# Tuning a nanobody against a Bacillales acyl-CoA thioester hydrolase

The target was an acyl-CoA thioester hydrolase from Bacillales.

Target sequence: MLTQASWFTHPLRVRYQETDQMGVVFHGNYVTWFEIGRTEWIRNAGYSYKEIEANGLLLPVVDLECRYILPARYDDMVIVCTRIGACTPVRVTFESQVRRVGKEEFEAGVFAGSDQLPGELLVEGGTKHVWVNASWQPARLNKVMPELFNLLLTK

Starting nanobody, numbered sequentially along the chain: QVQLVESGGGLVQPGGSLRLSCAASGFAAITIHFNWYRQVPGQGLEWVTSIVWPEPIDYADSVKGRFTVSRDNPKSTVSLQMNSLKPEDTGVYYCMALTDWPLKGRHWGQGTQVTVSS

Structure prediction before any mutation:
């Protein structure tokens, strides 16, 4: 039976520079955290963006959603949670969450492997991407890197 | 609760036709994009086609010219017309739906068996 993709988690301690004058994480920094999550997600799957780019593919973001529910604060322990959605030859989407966790979850906070995530939901959203070649024209992942394409369908 | 139900599979002779259907429910007033994948015996999951408006529809090379996907937005259904079927088309066909804002993962149906055999 095919099921939803599993969540991948990446622990992140909120740094002083990431906060703003209101004493919370500046809303734009969550976008950077989503990117960290996607980068570590693909690395955990056995690839790097550097390797993918060496094969002539780029993966620009074309759409972003970021819904702010509760703020993160300096020195909070958070997990950046990522799971894959769409995976067609030319498109991929990622769902993202940022959740505040305790020390035990933070220190064990590699990969939950389930449809449930620990902690308090702070931010949710995601990104849509297209595969393009070096000329910024759409490219079919299943032709250029078929093993990666099949991997993305199973994650 | 989100549900996808595929139907229309069955046994057909080579050269024959089948029409698969996938009905979606529980998505409320969210834009939905539909995809067809298949599991061929002894192989991994293969992408067949997708409807992601407003993008042009495209197909896997192995089915191009023989398969046509369409959707009925009022009924939240998608259909896959499969003509000139070959034994290589045998497999379990899965409908997969994606929401478009908010993104809430990917949702699979339970699949429908297509068997192309003499």
């Amino acid at each position: 039976m095919l099921t939803q993709a599993s969540w991948f988690t990446h622990p992140l301690r909120v740094r002083y520079q990431e906060t703003d004058q209101m004493g919370v994480v500046f809303h734009g920094n969550y976008v950077t955290w989503f990117e960290i999550g996607r980068t570590e997600w693909i690395r955990n799957a056995g690839y790097s963006y550097k390797e993918i780019e060496a094969n002539g593919l780029l993966l620009p973001v074309v759409d972003l959603e970021c819904r702010y529910i509760l703020p993160a604060r300096y020195d909070d322990m958070v997990i950046v949670c990522t799971r894959i959605g769409a995976c067609t030859p030319v498109r991929v989407t990622f769902e993202s969450q940022v959740r505040r966790v305790g020390k035990e979850e933070f220190e064990a906070g590699v990969f939950a492997g389930s449809d449930q995530l620990p902690g308090e939901l702070l931010v949710e959203g995601g990104t849509k991407h297209v595969w393009v070649n070096a000329s910024w024209q759409p490219a079919r992942l299943n032709k250029v890197m078929p093993e990666l394409f099949n991997l993305l369908l199973t994650k | 609760q989100v549900q996808l139900v595929e139907s229309g599979g069955g046994l057909v002779q080579p050269g024959g036709s089948l029409r698969l259907s996938c009905a979606a429910s529980g998505f409320a007033a969210i834009t939905i994009h539909f995809n067809w994948y298949r599991q061929v015996p002894g192989q991994g999951l293969e992408w067949v086609t997708s409807i992601v408006w407003p993008e042009p529809i495209d197909y896997a090379d192995s089915v191009k010219g023989r398969f046509t996907v369409s959707r009925d937005n009022p009924k939240s259904t998608v259909s896959l017309q499969m003509n000139s079927l070959k034994p290589e088309d045998t497999g379990v066909y899965y409908c997969m739906a994606l929401t478009d804002w908010p993104l809430k993962g990917r949702h699979w149906g339970q699949g429908t068996q297509v068997t192309v055999s003499s």

All structures and binding outcomes here are computer predictions, not measurements.

## Contacts with the target's basic residues

Trial 1 made the change p.Asp100Met in the binder's CDR3 loop, where the aspartate formed a salt bridge with Lys128 on a target strand. The variant ranked far lower than the starting design, and no reliable binding pose emerged. Methionine cannot pair with a positive charge, so the starting arrangement probably depended on that bridge.

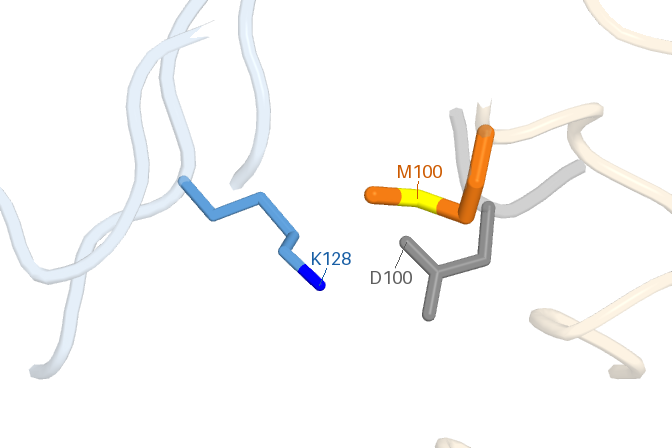
The change p.Asp100Met beside target Lys128, with the old side chain gray, the new one orange and target residues blue. Throughout, dashed lines are the polar contacts of just the one model drawn; the text follows the consensus of the predictions, so the two can differ.

In CDR2, Glu55 lay against target Arg91 and paired with its charge. Trial 2 tested p.Glu55Trp, which underperformed in silico. The tryptophan packed against target Val90, Arg91, Val130 and Pro138, but the salt bridge was gone, as were binder Arg106's hydrogen bonds to the backbone of target Leu152 and Leu153. Broader packing apparently did not repay those losses.

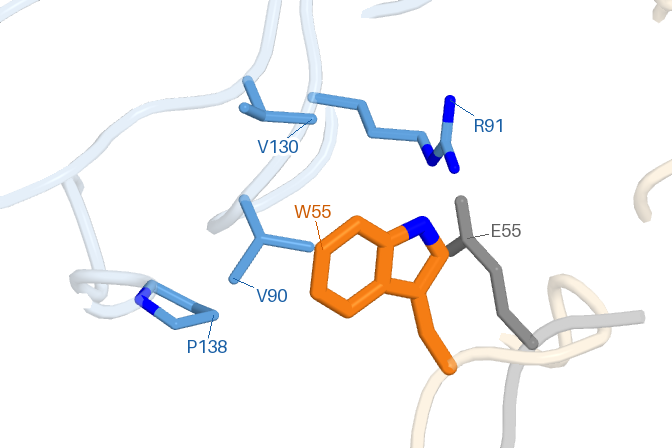
The change p.Glu55Trp with target Val90, Arg91, Val130 and Pro138.

Trial 3, p.Tyr59Ser, altered a CDR2 residue whose backbone hydrogen-bonded to Arg140 in a target loop. The design was predicted to bind more weakly. Ser59 made no lasting contact, and binder Asp61 lost its salt bridge to the same arginine. Serine can make the same backbone bond, so the tyrosine ring may have been holding this stretch in position.

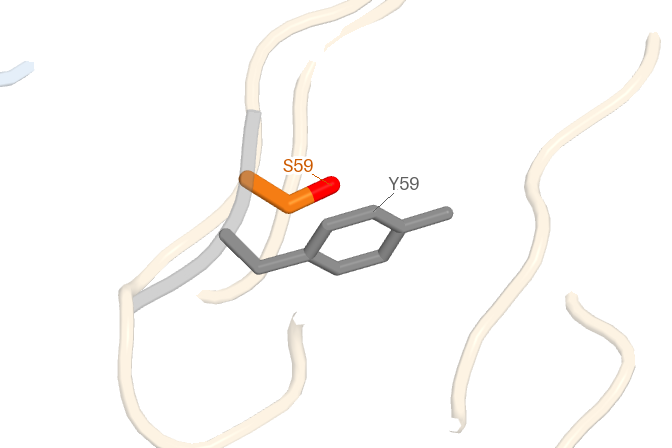
The change p.Tyr59Ser, with no target residue near enough to draw.

## CDR3 along the target's strands

Binder Trp101 spread across target Asp63, Leu64, Glu65, Gly126 and Lys128. Trial 4 replaced it through p.Trp101Ser and ranked lower. The serine hydrogen-bonded to target Glu65, but the pose shifted, and binder Tyr59 and Asp61 let go of target Arg140. A small hydroxyl group was probably poor compensation for the ring's broad footprint.

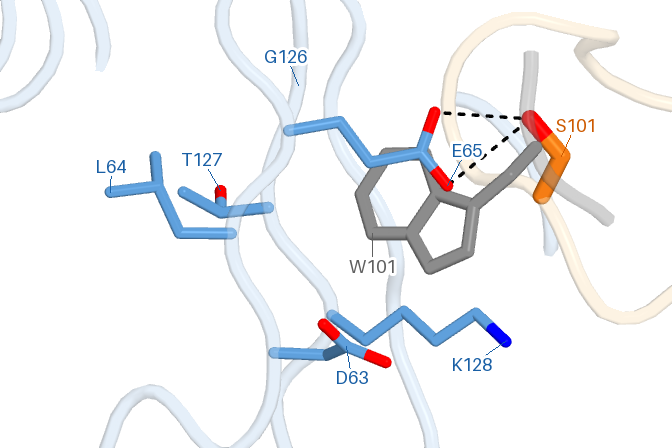
The change p.Trp101Ser with target Asp63, Leu64, Glu65, Gly126, Thr127 and Lys128.

Trial 5 returned to the binder aspartate paired with target Lys128, this time with p.Asp100Tyr. The result fell far below the incumbent, still the starting design, and could not be placed on the target with confidence. Two different neutral replacements had now behaved alike, suggesting that the charge mattered in this version of the loop.

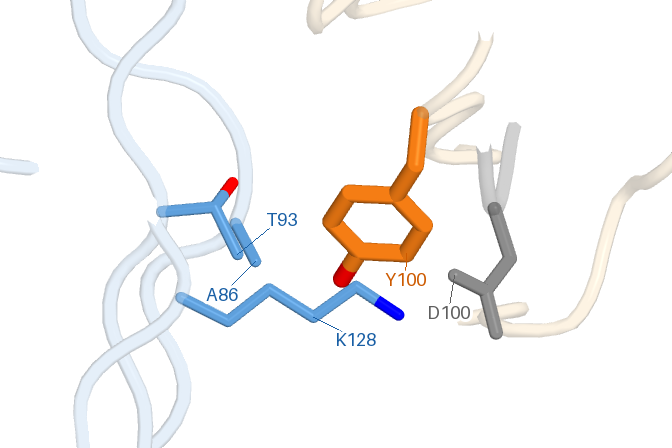
The change p.Asp100Tyr, laid onto the earlier design's pose, with target Ala86, Thr93 and Lys128.

In trial 6, p.Leu103Tyr changed a CDR3 leucine that rested on target Gly126. This was predicted to destabilize the complex. The tyrosine only brushed target Glu95, Glu124 and Gly125, and binder Trp108 lost contact with target Thr3. Glycine leaves a shallow patch on a strand, which leucine may fit better than a long, rigid aromatic side chain.

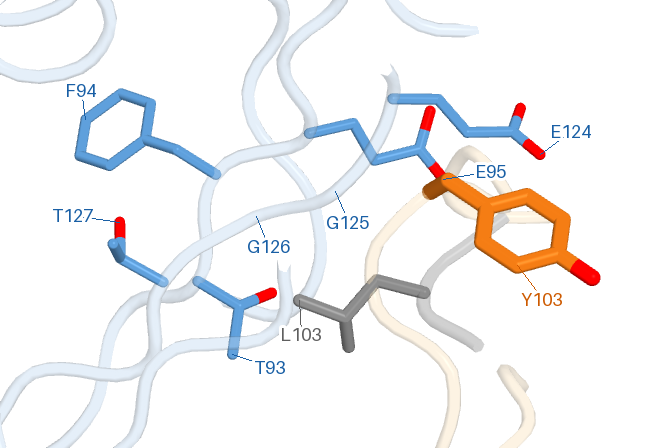
The change p.Leu103Tyr with target Thr93 to Glu95 and Glu124 to Thr127.

Trial 7 combined p.Asp100Met+p.Trp101Lys+p.Arg106Val. Beforehand, binder Asp100 paired with target Lys128, and binder Trp101 covered the patch around target Glu65. Binder Arg106 lay on target Gly85 and hydrogen-bonded to the backbone of that residue, Leu152 and Leu153. The combination outperformed the starting design in silico and became the incumbent.

In a shifted pose, Met100 made a backbone hydrogen bond to target Lys128, Lys101 grazed target Glu65, and Val106 packed on target Gly85 and Ala86. Valine suits such a small-residue surface, and lysine may suit the acidic surroundings of Glu65, but no individual change can be credited. Since p.Asp100Met alone had ranked far lower, its effect evidently depended on the rest of the loop.

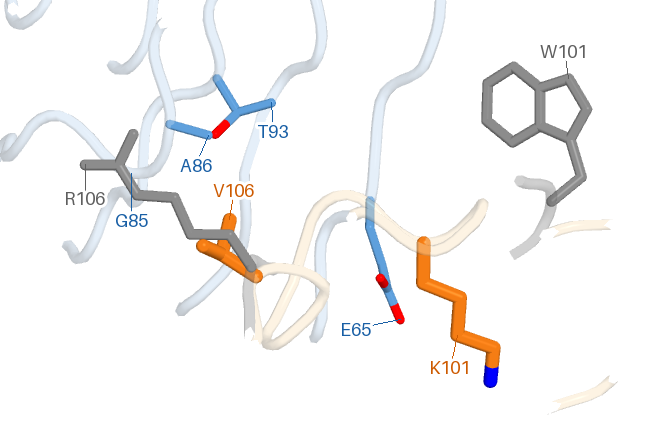
The changes p.Arg106Val and p.Trp101Lys, with the old binder laid onto the new pose, beside target Glu65, Gly85, Ala86 and Thr93.

At the base of CDR3, Leu98 now touched only target Ala86. Trial 8 introduced p.Leu98Trp, which was predicted to bind more tightly and was carried forward. The tryptophan kept that contact and reached target Thr93 and Lys128, plausibly covering strand surface beyond the leucine's reach. The pose moved again, bringing binder Trp47 onto target Thr88 and restoring the bridge from binder Asp61 to target Arg140.

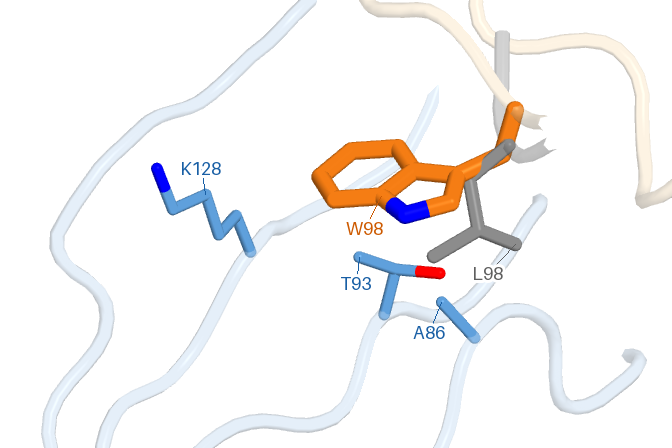
The change p.Leu98Trp, with the old binder laid onto the new pose, beside target Ala86, Thr93 and Lys128.

In this incumbent, the backbone of binder Lys101 hydrogen-bonded to target Glu65. Trial 9, p.Lys101Thr, ranked lower. Threonine lost the bond and made only glancing contact with the glutamate. Its branched side chain may have altered the local backbone, and it also removed a positive charge near an acidic patch.

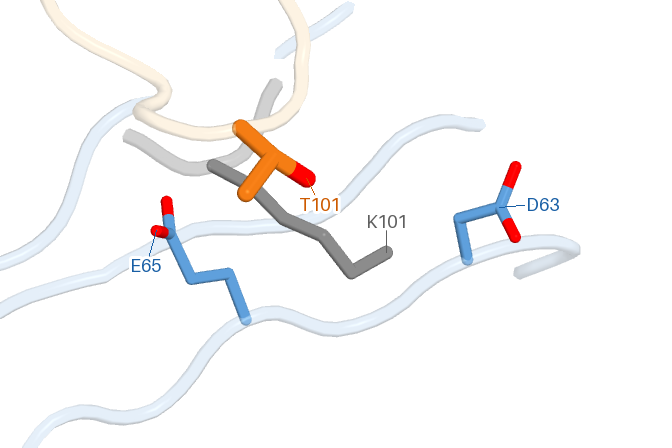
The change p.Lys101Thr with target Asp63 and Glu65.

Trial 10 retested p.Leu103Tyr in the remodelled loop, where the leucine packed on target Glu95 and Gly126 and made a backbone hydrogen bond to target Glu65. The variant underperformed in silico by a wide margin. Tyrosine kept the bond and the Glu95 contact but sat on target Gly125 instead of Gly126. Salt bridges from binder Lys104 to target Glu124 and from binder Asp61 to target Arg140 disappeared, so the ring's poor fit may have disturbed more than its own site.

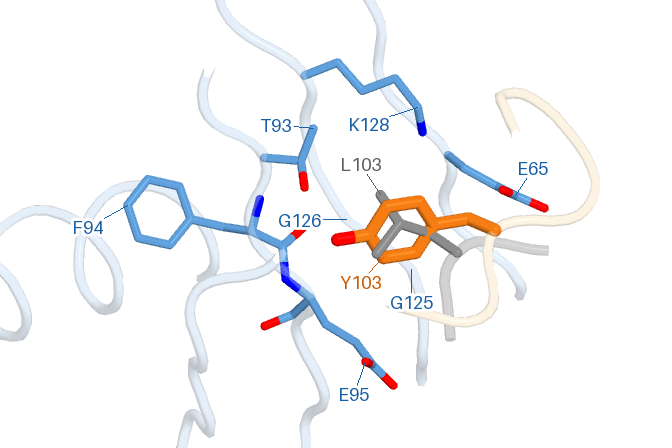
The change p.Leu103Tyr with target Glu65, Thr93 to Glu95, Gly125, Gly126 and Lys128.

Trial 11 made p.Leu103Asn+p.Gly105Lys+p.Val106Gln. Besides the leucine's contacts, this stretch supplied backbone hydrogen bonds from Gly105 to target Glu95 and from Val106 to target Gln4, with the valine also resting on target Gly85 and Ala86. The design ranked far lower, and its binding position was uncertain. Losing nonpolar packing or crowding the glycine's site could be responsible, but the trial could not separate these effects.

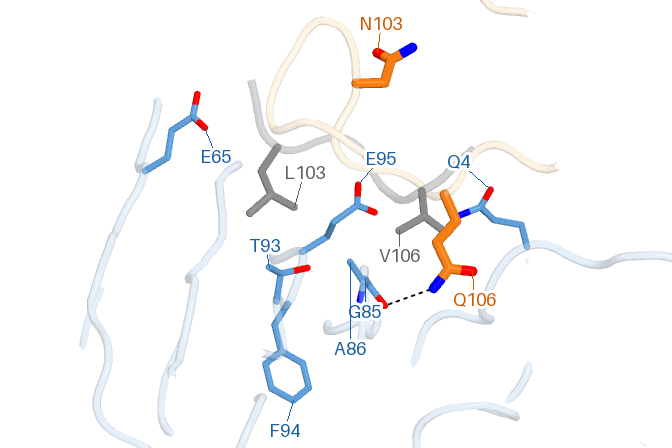
The changes p.Val106Gln and p.Leu103Asn with target Gln4, Glu65, Gly85, Ala86 and Thr93 to Glu95.

## CDR2 beside the target's Arg91 and Lys128

Binder Val52 was only just in contact with target Lys128. Trial 12 lengthened it with p.Val52Leu, a change predicted to stabilize the complex, and this design became the incumbent. Leucine packed against target Arg91, probably because its extra reach let it meet the arginine's hydrocarbon stem. The gain came even though binder Trp47 left target Thr88 and binder Asp61 lost target Arg140. An unfavorable approach of binder Lys64 to that arginine also disappeared, which may have helped.

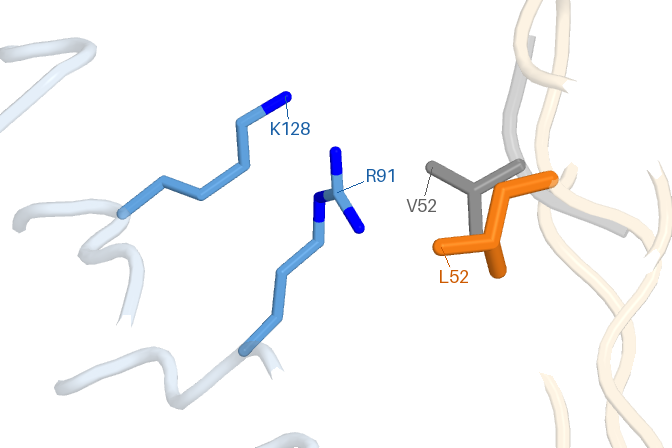
The change p.Val52Leu with target Arg91 and Lys128.

## CDR3 around the target's Glu65 and Glu95

Trial 13 brought together p.Met100Arg+p.Leu103Glu+p.His107Thr. Binder Met100 lightly touched target Asp63, Glu65 and Lys128, and binder His107 skimmed target Gln4. Binder Leu103 lay on target Glu95, Gly126 and Thr127, with its backbone bonded to Glu65. Predicted binding was far weaker, and no dependable pose was found. A glutamate among the target's acids and an arginine near its Lys128 could each be repelled, though neither was tested alone.

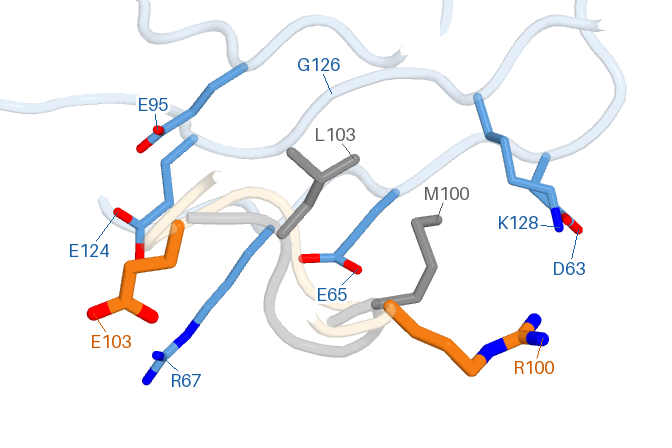
The changes p.Leu103Glu and p.Met100Arg, laid onto the earlier design's pose, with target Asp63, Glu65, Arg67, Glu95, Glu124, Gly126 and Lys128.

Binder Gly105, whose backbone hydrogen-bonded to target Glu95, was the subject of trial 14, p.Gly105Ser. The variant ranked far below the incumbent. Serine held no persistent contact, and the losses spread: binder Leu52 left target Arg91, binder Glu55 lost a salt bridge to target Lys128, and binder Lys101 lost its bond to target Glu65. The loop may need a backbone shape or a close approach that only glycine readily allows.

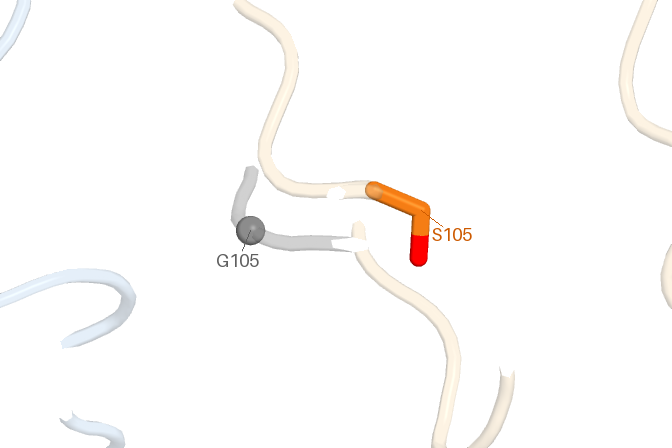
The change p.Gly105Ser, with the old binder laid onto the new pose and no target residue near enough to draw.

Trial 15 tested p.Lys101Thr+p.Pro102Gly+p.Leu103Trp. The binder's lysine and leucine both made backbone bonds to target Glu65, which the proline between them just grazed, and the leucine also covered target Glu95, Gly126 and Thr127. The combination was predicted to destabilize the complex greatly.

Trp103 spread over target Glu65, Arg67, Glu95 and Glu124 to Gly126, while Gly102 made a backbone bond to target Lys128. However, Thr101 hardly engaged the target, both backbone bonds to Glu65 were gone, and binder Leu52 and Glu55 lost their holds on target Arg91 and Lys128, respectively. The wider footprint seems to have come at the expense of the loop's alignment, with no one change clearly responsible.

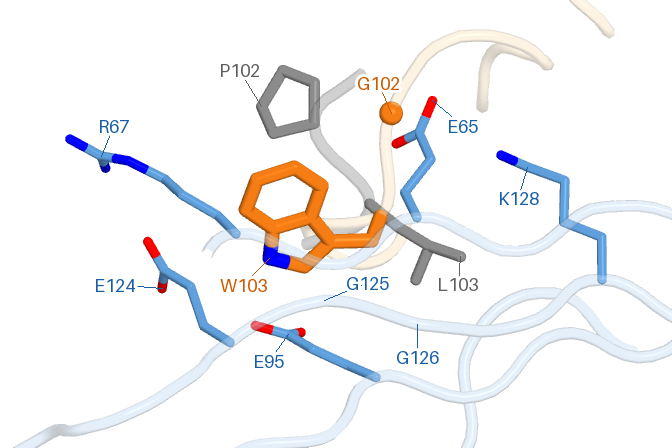
The changes p.Leu103Trp and p.Pro102Gly with target Glu65, Arg67, Glu95, Glu124 to Gly126 and Lys128.

Trial 16 applied p.Lys101Thr alone to the incumbent, where the lysine's backbone still bonded to target Glu65. It underperformed in silico. Threonine again gave up that bond, and binder Leu103 came off target Glu95. Together with trial 9, this suggested that lysine supported the loop's fit better than threonine did.

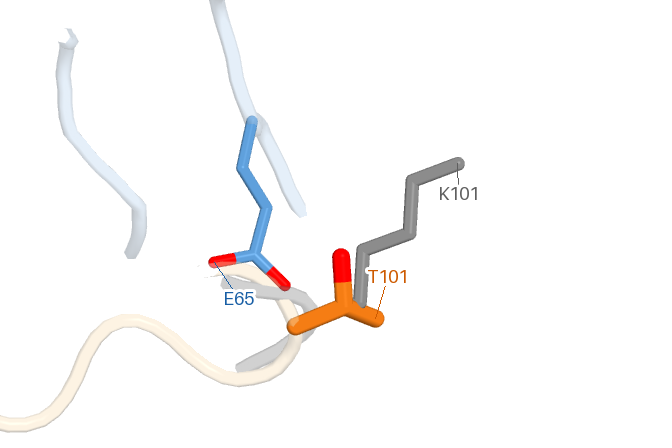
The change p.Lys101Thr with target Glu65.

Trial 17 isolated p.Pro102Gly, at a binder proline that made only marginal contact with target Glu65. The design was predicted to bind far more weakly. Glycine touched the glutamate just as lightly, but binder Lys101 lost its backbone bond there, binder Leu52 left target Arg91, and binder Glu55 parted from target Lys128. Proline restricts the backbone while glycine frees it, so the proline's likely role was to hold CDR3 in shape.

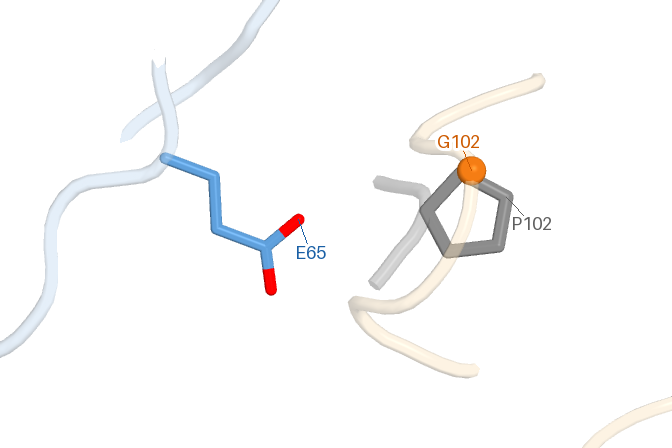
The change p.Pro102Gly with target Glu65.

## The interface as a whole

The best design was the one from trial 12, carrying p.Val52Leu+p.Leu98Trp+p.Asp100Met+p.Trp101Lys+p.Arg106Val. It ranked far higher than the start, and its interface was predicted with confidence.

Its sequence: QVQLVESGGGLVQPGGSLRLSCAASGFAAITIHFNWYRQVPGQGLEWVTSILWPEPIDYADSVKGRFTVSRDNPKSTVSLQMNSLKPEDTGVYYCMAWTMKPLKGVHWGQGTQVTVSS

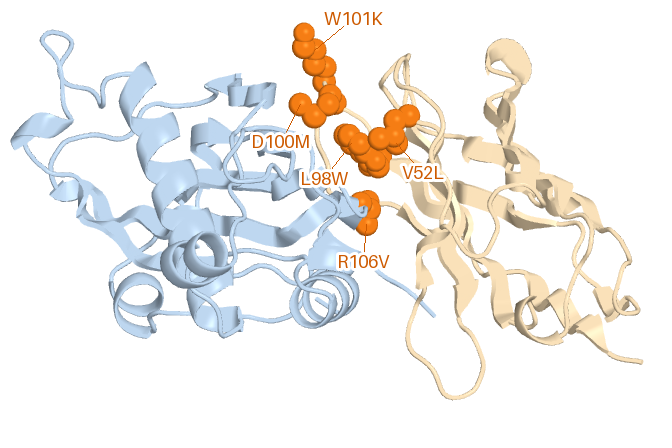
The whole final complex, with the target pale blue, the binder pale orange and side chains that differ from the start as orange spheres.

The predictions favored a well-shaped CDR3 lying across the target's strands. Binder Trp98 supplied a large ring over target Ala86, Thr93 and Lys128, Leu103 a medium aliphatic side chain over target Gly126, and Val106 a compact one on target Gly85 and Ala86. Binder Pro102 and Gly105 appeared to support backbone hydrogen bonds to target Glu65 and Glu95. Position 101 did better with lysine than threonine, and binder Lys104 paired with target Glu124.

In CDR2, the predictions favored leucine at position 52 against target Arg91, with Glu55 bridging that arginine and target Lys128. Other contacts were never changed directly. Binder Asp58 and Asp61 paired with target Arg140 and Lys143, respectively, framework Tyr37 and Trp47 met target Cys87, Pro89, Phe149 and Leu153, and framework Leu45, Tyr94, Trp108 and Gln110 lined the target's N terminus.

The predictions argued against aromatic bulk at binder positions 55 and 103, serine at 59, 101 or 105, and glycine at 102. They also disfavored replacing Asp100 on its own, since methionine was tolerated there only in a remodelled loop. Touching more of the target was not enough when it cost the salt bridges and backbone bonds that seemed to keep the binder aligned.